# Mutating a minibinder against an MmcQ/YjbR family protein

A phenylalanine near the C-terminus was the only aromatic residue in the site studied here, on an MmcQ/YjbR family DNA-binding protein from Actinomycetota.

Target sequence: MSTFEDVARLARALPETEETTSWGNLTWAVRSGGKAKPKGFVWERPLSKKDQAFLTAEGAEVPPNEVILGVRVDGLAEKEAVLAANPDFMFTTPHFNGYPAVLVRLDRVDEARLREVVTDAWLAVAPKKLADQFLAGETDS

Starting 64-residue minibinder: MLRPQIAFRDRKGKLYAAAFVDGEVRAYEYTDGEFAEEPVSSDDLAFIFYYKRAQRRLAEELAQ

Predicted structure:
């Protein structure tokens, strides 16, 4: 349903976002003030052989690497909540244990939900001042 | 019976869930695996943002 073209468009619409490459994978990151390195919030995340073996052992479908998006979440409590609420398109592997991120199948999520996923990921890592400005603009009647 | 539409935190880290109740969106505090019995409101920007998102989801469902 969704593609990385959709991710790029949605991420680009968010303030102070840049597209970069990390180890050959596209990454969308939000600029921090000063000289701090931009923080990645969504990225291309092909599965390792270990990830694939884990999914197979759990009886889960192994999605094609072309549809897998890495997504930051606000914290480990939120990670558990979003995984429980969105089993159709969100998952994780042991590689991400203890790290506030989930994986998303782009082929199982529509644009409306993908917009929410990308926006929440941006909010999870954006500097507080920038996030507050965004929230104020979105909640203005 | 409660079917939350969105779970979210405010800027102070308090966790909430929004649900549709009697044709309205209401938000409840979530603490230690339990939702509060009484709905709440807040002027926190993150709360308002996610509350409006839940309202939009309700409107979209009713338009189908």
């Amino acid at each position: 349903m969704s593609t990385f073209e959709d991710v790029a468009r949605l991420a680009r619409a968010l303030p102070e976002t840049e597209e970069t490459t990390s180890w050959g994978n596209l990454t969308w990151a939000v600029r921090s003030g000063g000289k701090a390195k931009p923080k990645g919030f969504v990225w291309e995340r092909p599965l390792s052989k270990k990830d694939q073996a884990f999914l197979t052992a759990e009886g889960a479908e192994v999605p094609p690497n072309e549809v897998i998006l890495g997504v930051r979440v606000d914290g480990l409590a939120e990670k558990e909540a979003v995984l429980a609420a969105n089993p159709d398109f969100m998952f994780t592997t042991p590689h991400f244990n203890g790290y506030p991120a989930v994986l998303v199948r782009l082929d199982r999520v529509d644009e409306a939900r993908l917009r929410e996923v990308v926006t929440d990921a941006w909010l999870a890592v954006a500097p507080k001042k920038l996030a507050d400005q965004f929230l104020a603009g979105e909640t203005d009647s | 019976m409660l079917r939350p539409q969105i779970a979210f935190r405010d800027r102070k880290g308090k966790l909430y869930a929004a649900a549709f109740v009697d044709g309205e969106v209401r938000a409840y505090e979530y603490t230690d695996g339990e939702f509060a019995e009484e709905p709440v409101s807040s002027d926190d920007l993150a709360f308002i943002f996610y509350y409006k998102r839940a309202q939009r989801r309700l409107a979209e469902e009713l338009a189908q």

All structures were predicted, and every binding outcome was computed from their interfaces rather than measured. A script made each candidate by mutating the incumbent, the best binder so far.

## Arg9Ser and Phe49Val

With Arg9Ser and Phe49Val, predicted affinity fell sharply, and no reliable complex emerged. In the binder's helix, Phe49 had rested against the target's Leu123, Phe134, Leu135 and Glu138, whereas Arg9, on the first strand, only grazed the target. Valine may have been too small for that largely hydrophobic patch, though neither mutation was tested alone.

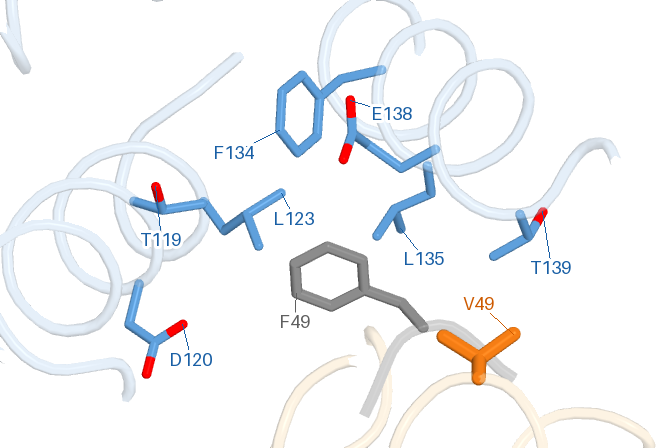
Phe49Val overlaid on the earlier pose, with the old side chain gray, the new one orange and target residues, including Leu123, Phe134 and Leu135, blue. Here and below, any dashes link polar atoms that lie close in one sampled model; the discussion ignores those that don't recur across predictions.

## Arg9Glu and Arg53Ser

Arg9Glu with Arg53Ser was predicted to bind far worse and could not be placed confidently. Serine removed the salt bridges from helical Arg53 to the target's Glu116 and Asp120, while glutamate put negative charge near its Asp74 and Glu78. Either could have hurt.

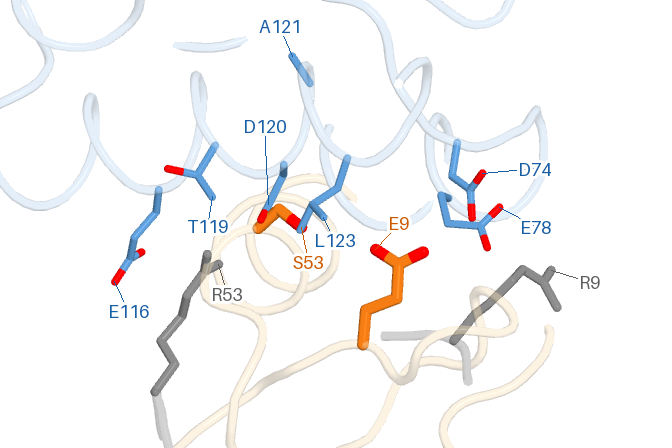
Arg53Ser and Arg9Glu overlaid on the earlier pose, near target Asp74, Glu78, Glu116 and Asp120.

## Pro4Ile and Arg9Lys

Pro4Ile and Arg9Lys improved the modelled interface, and both were kept. Lys9 lay against target Glu78, which arginine had only brushed, although binder Lys52 lost a hydrogen bond to the backbone of target Thr139. Loop position 4 made no steady contact before or after, so the contacts explained little.

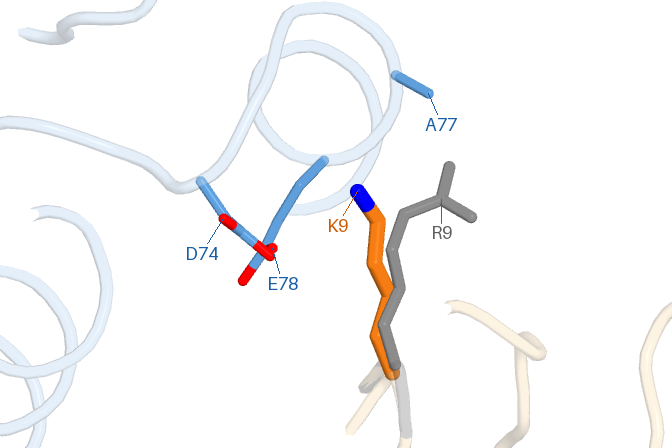
Arg9Lys beside target Asp74, Ala77 and Glu78.

## Lys9Arg and Arg11Ala

Together, Lys9Arg and Arg11Ala were predicted to be strongly deleterious, leaving no dependable pose. From its loop, Arg11 had formed a salt bridge with the target's Asp132 and touched its Leu135. The starting design had tolerated Arg9, so losing Arg11 was the likelier, though unproven, cause.

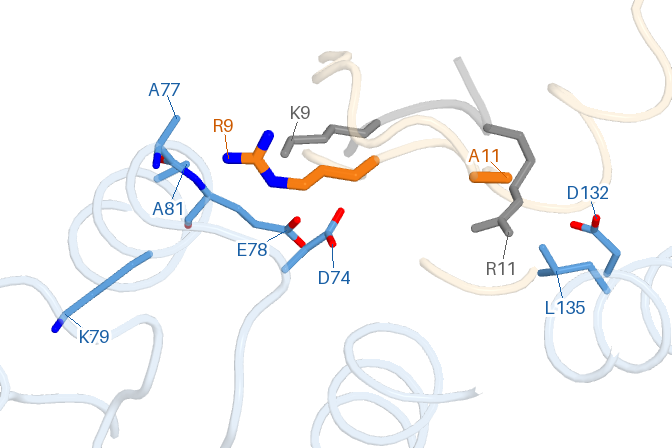
Arg11Ala and Lys9Arg overlaid on the earlier pose, near target Glu78, Asp132 and Leu135.

## Phe49Asp and Arg53His

The candidate carrying Phe49Asp and Arg53His was predicted to bind much more weakly, and its placement was uncertain. Aspartate offered a charge to the hydrophobic patch, and histidine, short and mostly neutral, was unlikely to preserve arginine's salt bridges.

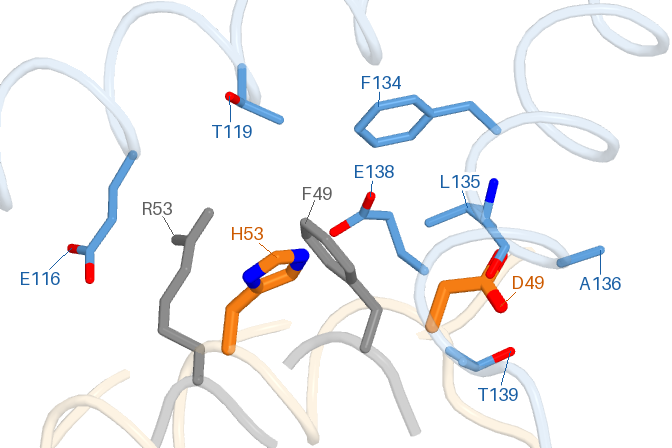
Phe49Asp and Arg53His overlaid on the earlier pose, near target Glu116, Phe134 and Leu135.

## Ile6Ala and Leu45Arg

With Ile6Ala and Leu45Arg, predicted affinity rose sharply, giving a new incumbent. Helical Leu45 had touched the target's Leu135 and Ala136. Arginine kept the Ala136 contact and added a hydrogen bond to target Thr139 and a salt bridge to Asp140, plausibly suiting this acidic tail. Strand position 6 had no steady contact either way, but binder Ala7 and Leu15 now reached target Glu78.

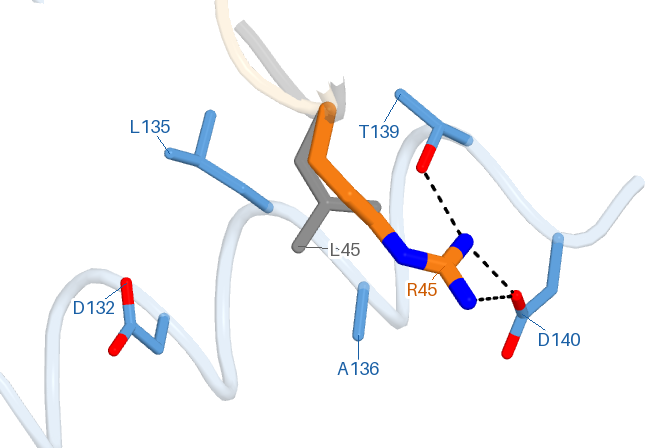
Leu45Arg beside target Ala136, Thr139 and Asp140.

## Arg45Ile

Arg45Ile made the modelled interface deteriorate markedly. Isoleucine leaned on the target's Asp132 and Leu135 but could not form the polar links to its Thr139 and Asp140. This single mutation suggested that hydrophobic contact could not replace arginine's reach and charge.

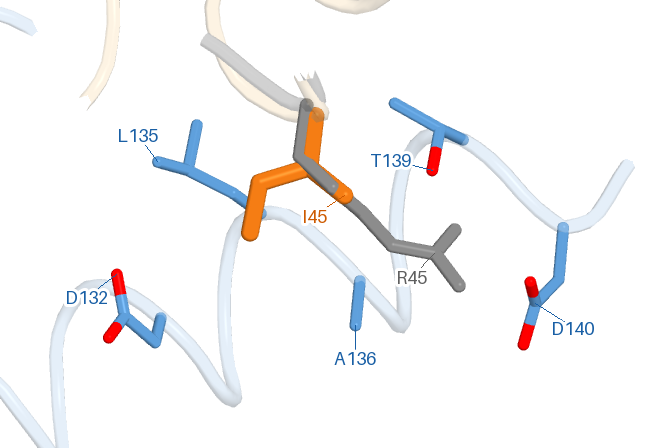
Arg45Ile among target Asp132, Leu135, Thr139 and Asp140.

## Tyr50His

Tyr50His was predicted to bind more tightly and was carried forward. At this helix position, histidine kept tyrosine's hydrogen bond to target Asp120 without pressing against it. Binder Ile4 gained contacts with the target's Ala81, Ala84 and Ala85, while target Glu78 lost its contact with binder Ala7 and a salt bridge with Lys9. The smaller ring may have let the binder settle differently.

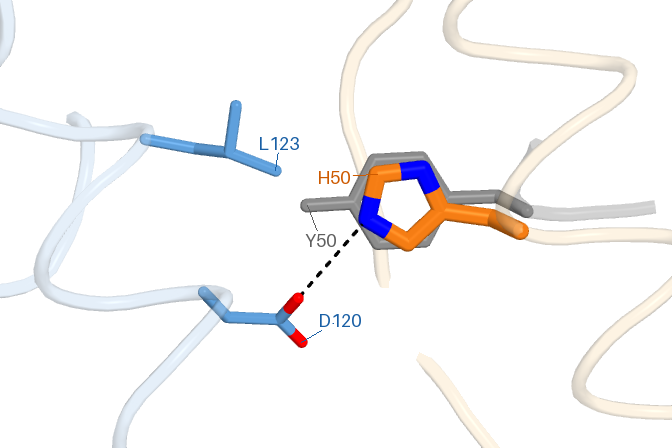
Tyr50His beside target Asp120 and Leu123.

## Ala7Val and Arg45Leu

Combining Ala7Val with Arg45Leu lowered predicted affinity greatly. On the first strand, valine touched the target's Ala81 and Val82 as alanine had, but binder Ile4 lost some packing. Leu45 retained only target Ala136, losing the same polar links as Ile45, which may account for much of the decline.

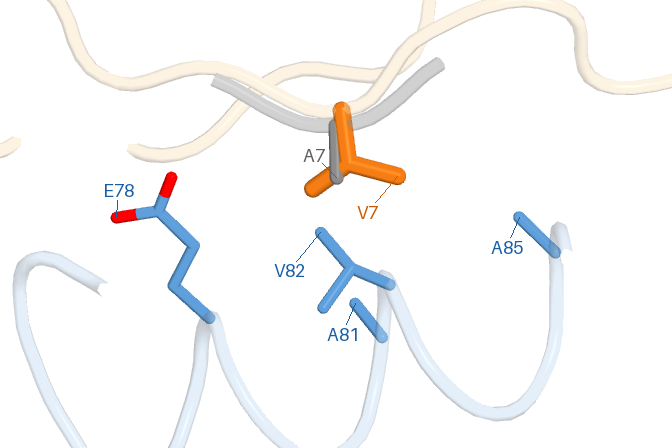
Ala7Val beside target Ala81 and Val82.

## Arg53Tyr

Arg53Tyr was predicted to be highly deleterious. Tyrosine hydrogen-bonded to the backbone of the target's Ala112 and met its Arg115 and Glu116, but gave up the salt bridge to Asp120. Binder Ile4 and Phe49 also lost contacts. The new interactions apparently could not compensate.

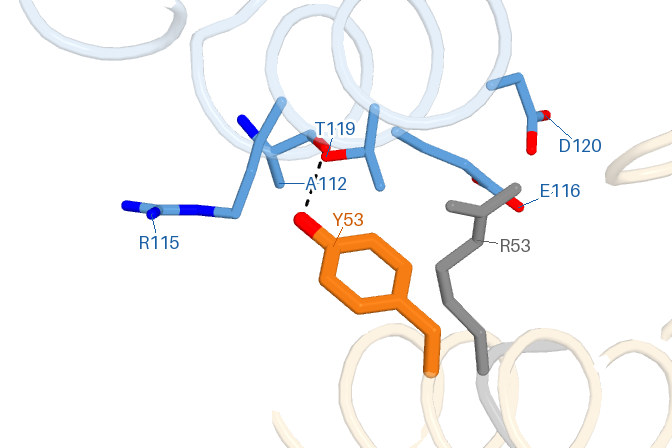
Arg53Tyr among target Ala112, Arg115, Glu116 and Asp120.

## Ile48Val and Arg57Met

Ile48Val plus Arg57Met, both in the helix, was predicted to bind far worse, with no trustworthy complex. Ile48 had contacted target Thr139, and Arg57 had lain against target Arg113 despite their like charges. Removing that repulsion might have looked helpful, but lost packing at either position may have mattered more.

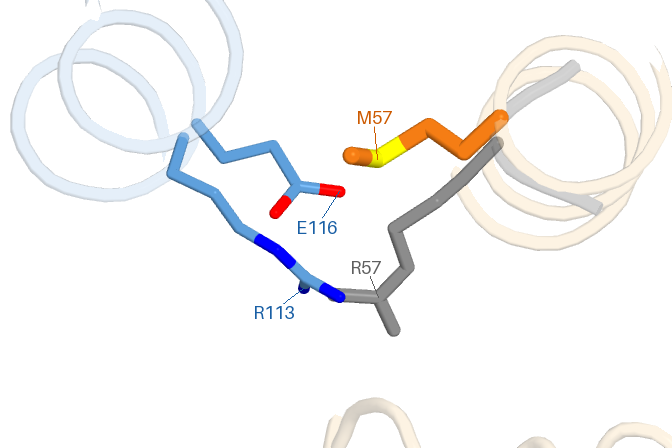
Arg57Met near target Arg113 and Glu116.

## Lys9Thr

Lys9Thr was predicted to be roughly neutral, so the incumbent stayed. Lysine had touched target Asp74 and hydrogen-bonded to its backbone. Threonine kept the touch and bonded to target Glu78 instead, apparently an even trade that needed no positive charge.

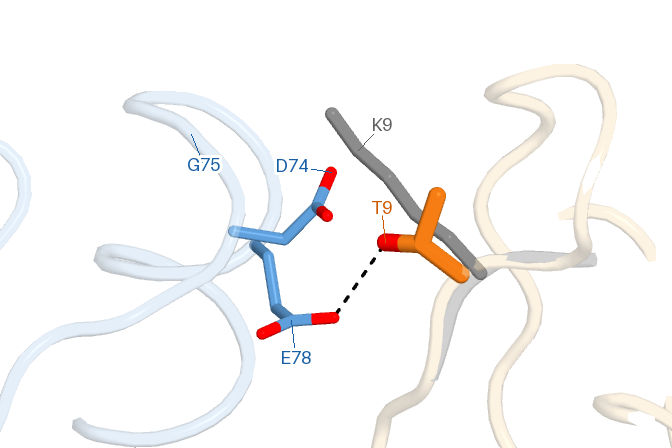
Lys9Thr beside target Asp74, Gly75 and Glu78.

## Arg53Phe

Under Arg53Phe, the modelled interface deteriorated severely. Like tyrosine, phenylalanine lay along the target's Ala112, Arg115 and Glu116 and forfeited the salt bridge to its Asp120. Both rings thus pointed to the value of that charge pair.

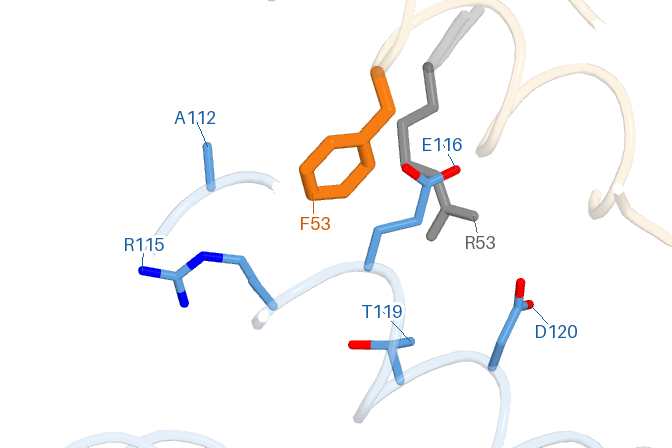
Arg53Phe among target Ala112, Arg115, Glu116 and Asp120.

## Leu15Tyr and Arg57Tyr

Leu15Tyr and Arg57Tyr sent predicted affinity steeply down and left the binding mode unresolved. Leu15, on the second strand, had fitted against the target's Ala77 and Glu78, and Arg57 against its Arg113. A bulky ring may have been hard to accommodate at either spot.

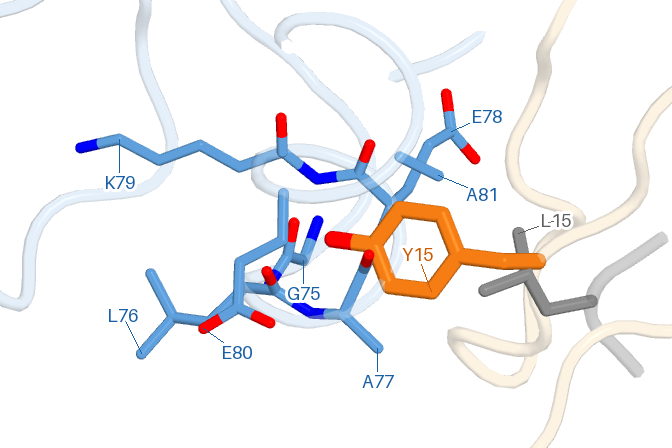
Leu15Tyr overlaid on the earlier pose, near target Ala77 and Glu78.

## Phe49Leu

The Phe49Leu candidate was predicted to bind far more weakly. Leucine merely skimmed the patch that phenylalanine had covered and no longer reached target Phe134. Binder His50 also lost its hydrogen bond to target Asp120. Hydrophobicity alone seemed insufficient without the ring's size and shape.

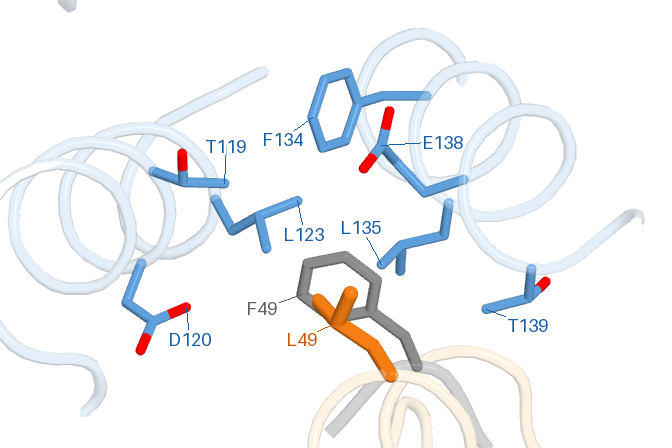
Phe49Leu facing target Leu123, Phe134, Leu135 and Glu138.

## Lys9Arg and Phe49Tyr

Pairing Lys9Arg with Phe49Tyr was predicted to be very deleterious. Tyrosine kept phenylalanine's partners, but arginine lost the hydrogen bond to target Asp74, and binder Ile4 left the target's alanines. Burying a hydroxyl may have been costly, though the two mutations' effects could not be separated.

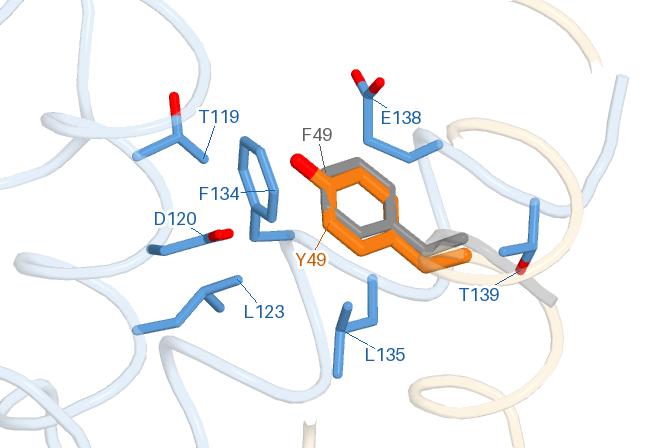
Phe49Tyr facing target Leu123, Phe134, Leu135 and Glu138.

## Gln5Tyr and Phe49Gln

With Gln5Tyr and Phe49Gln, the binder was predicted to bind much worse and found no convincing position. Gln5, on the first strand, had scarcely reached target Ala85, so suspicion fell mainly on replacing the Phe49 ring with a polar amide.

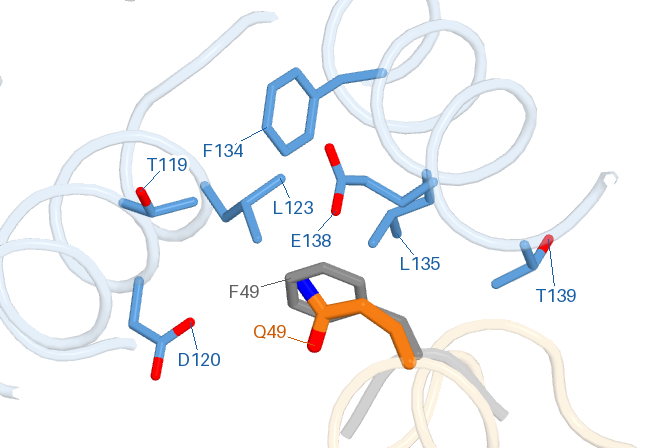
Phe49Gln overlaid on the earlier pose, near target Leu123, Phe134 and Leu135.

## Ile4Leu and Phe8Val

After Ile4Leu and Phe8Val, the modelled interface deteriorated substantially. Leucine kept the target's Ala81 and Ala85 but missed Ala84, and binder Ala7 lost target Ala81. Strand residue Phe8 had only glanced off target Glu78, and valine made no steady contact. These small changes did not clearly explain so large a decline.

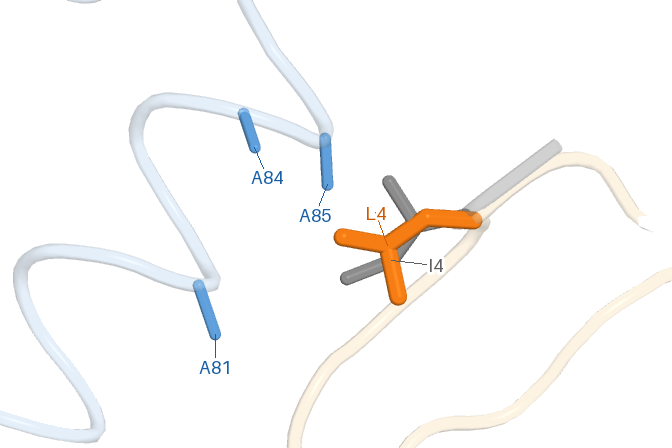
Ile4Leu beside target Ala81, Ala84 and Ala85.

## The final design

The best design was the incumbent established by Tyr50His, which also carried Pro4Ile, Ile6Ala, Arg9Lys and Leu45Arg. It was predicted to bind far better than the start, with a confidently modelled interface.

Final sequence: MLRIQAAFKDRKGKLYAAAFVDGEVRAYEYTDGEFAEEPVSSDDRAFIFHYKRAQRRLAEELAQ

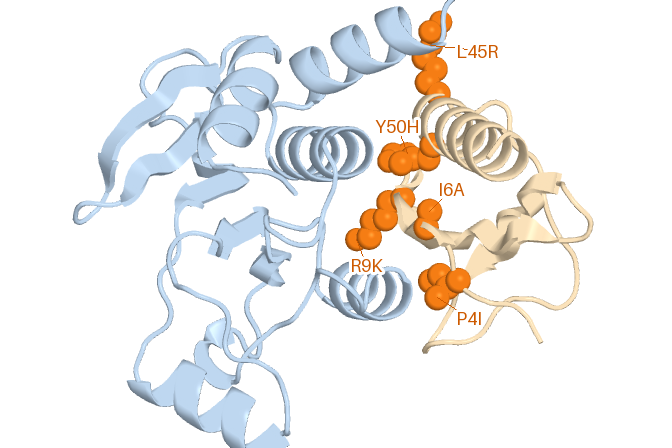
The final complex, with the target pale blue, the binder pale orange and side chains that differ from the start as orange spheres.

## What this target wants from a binder

The predictions most clearly favored three anchors on the binder's helix: phenylalanine at 49 for the patch around target Phe134, arginine at 53 for target Asp120, and arginine at 45 for target Thr139 and Asp140. At 50, they preferred histidine to tyrosine.

Less directly, paired mutations supported keeping Arg11 opposite target Asp132 and Ile4 on the target's alanines, along with binder Leu15, Ile48 and Arg57. Position 9 accepted lysine or threonine, both of which made hydrogen bonds.

The predictions argued against uncharged replacements at 45 or 53 and smaller or polar residues at 49. New contacts elsewhere did not make up for losing one of these anchors.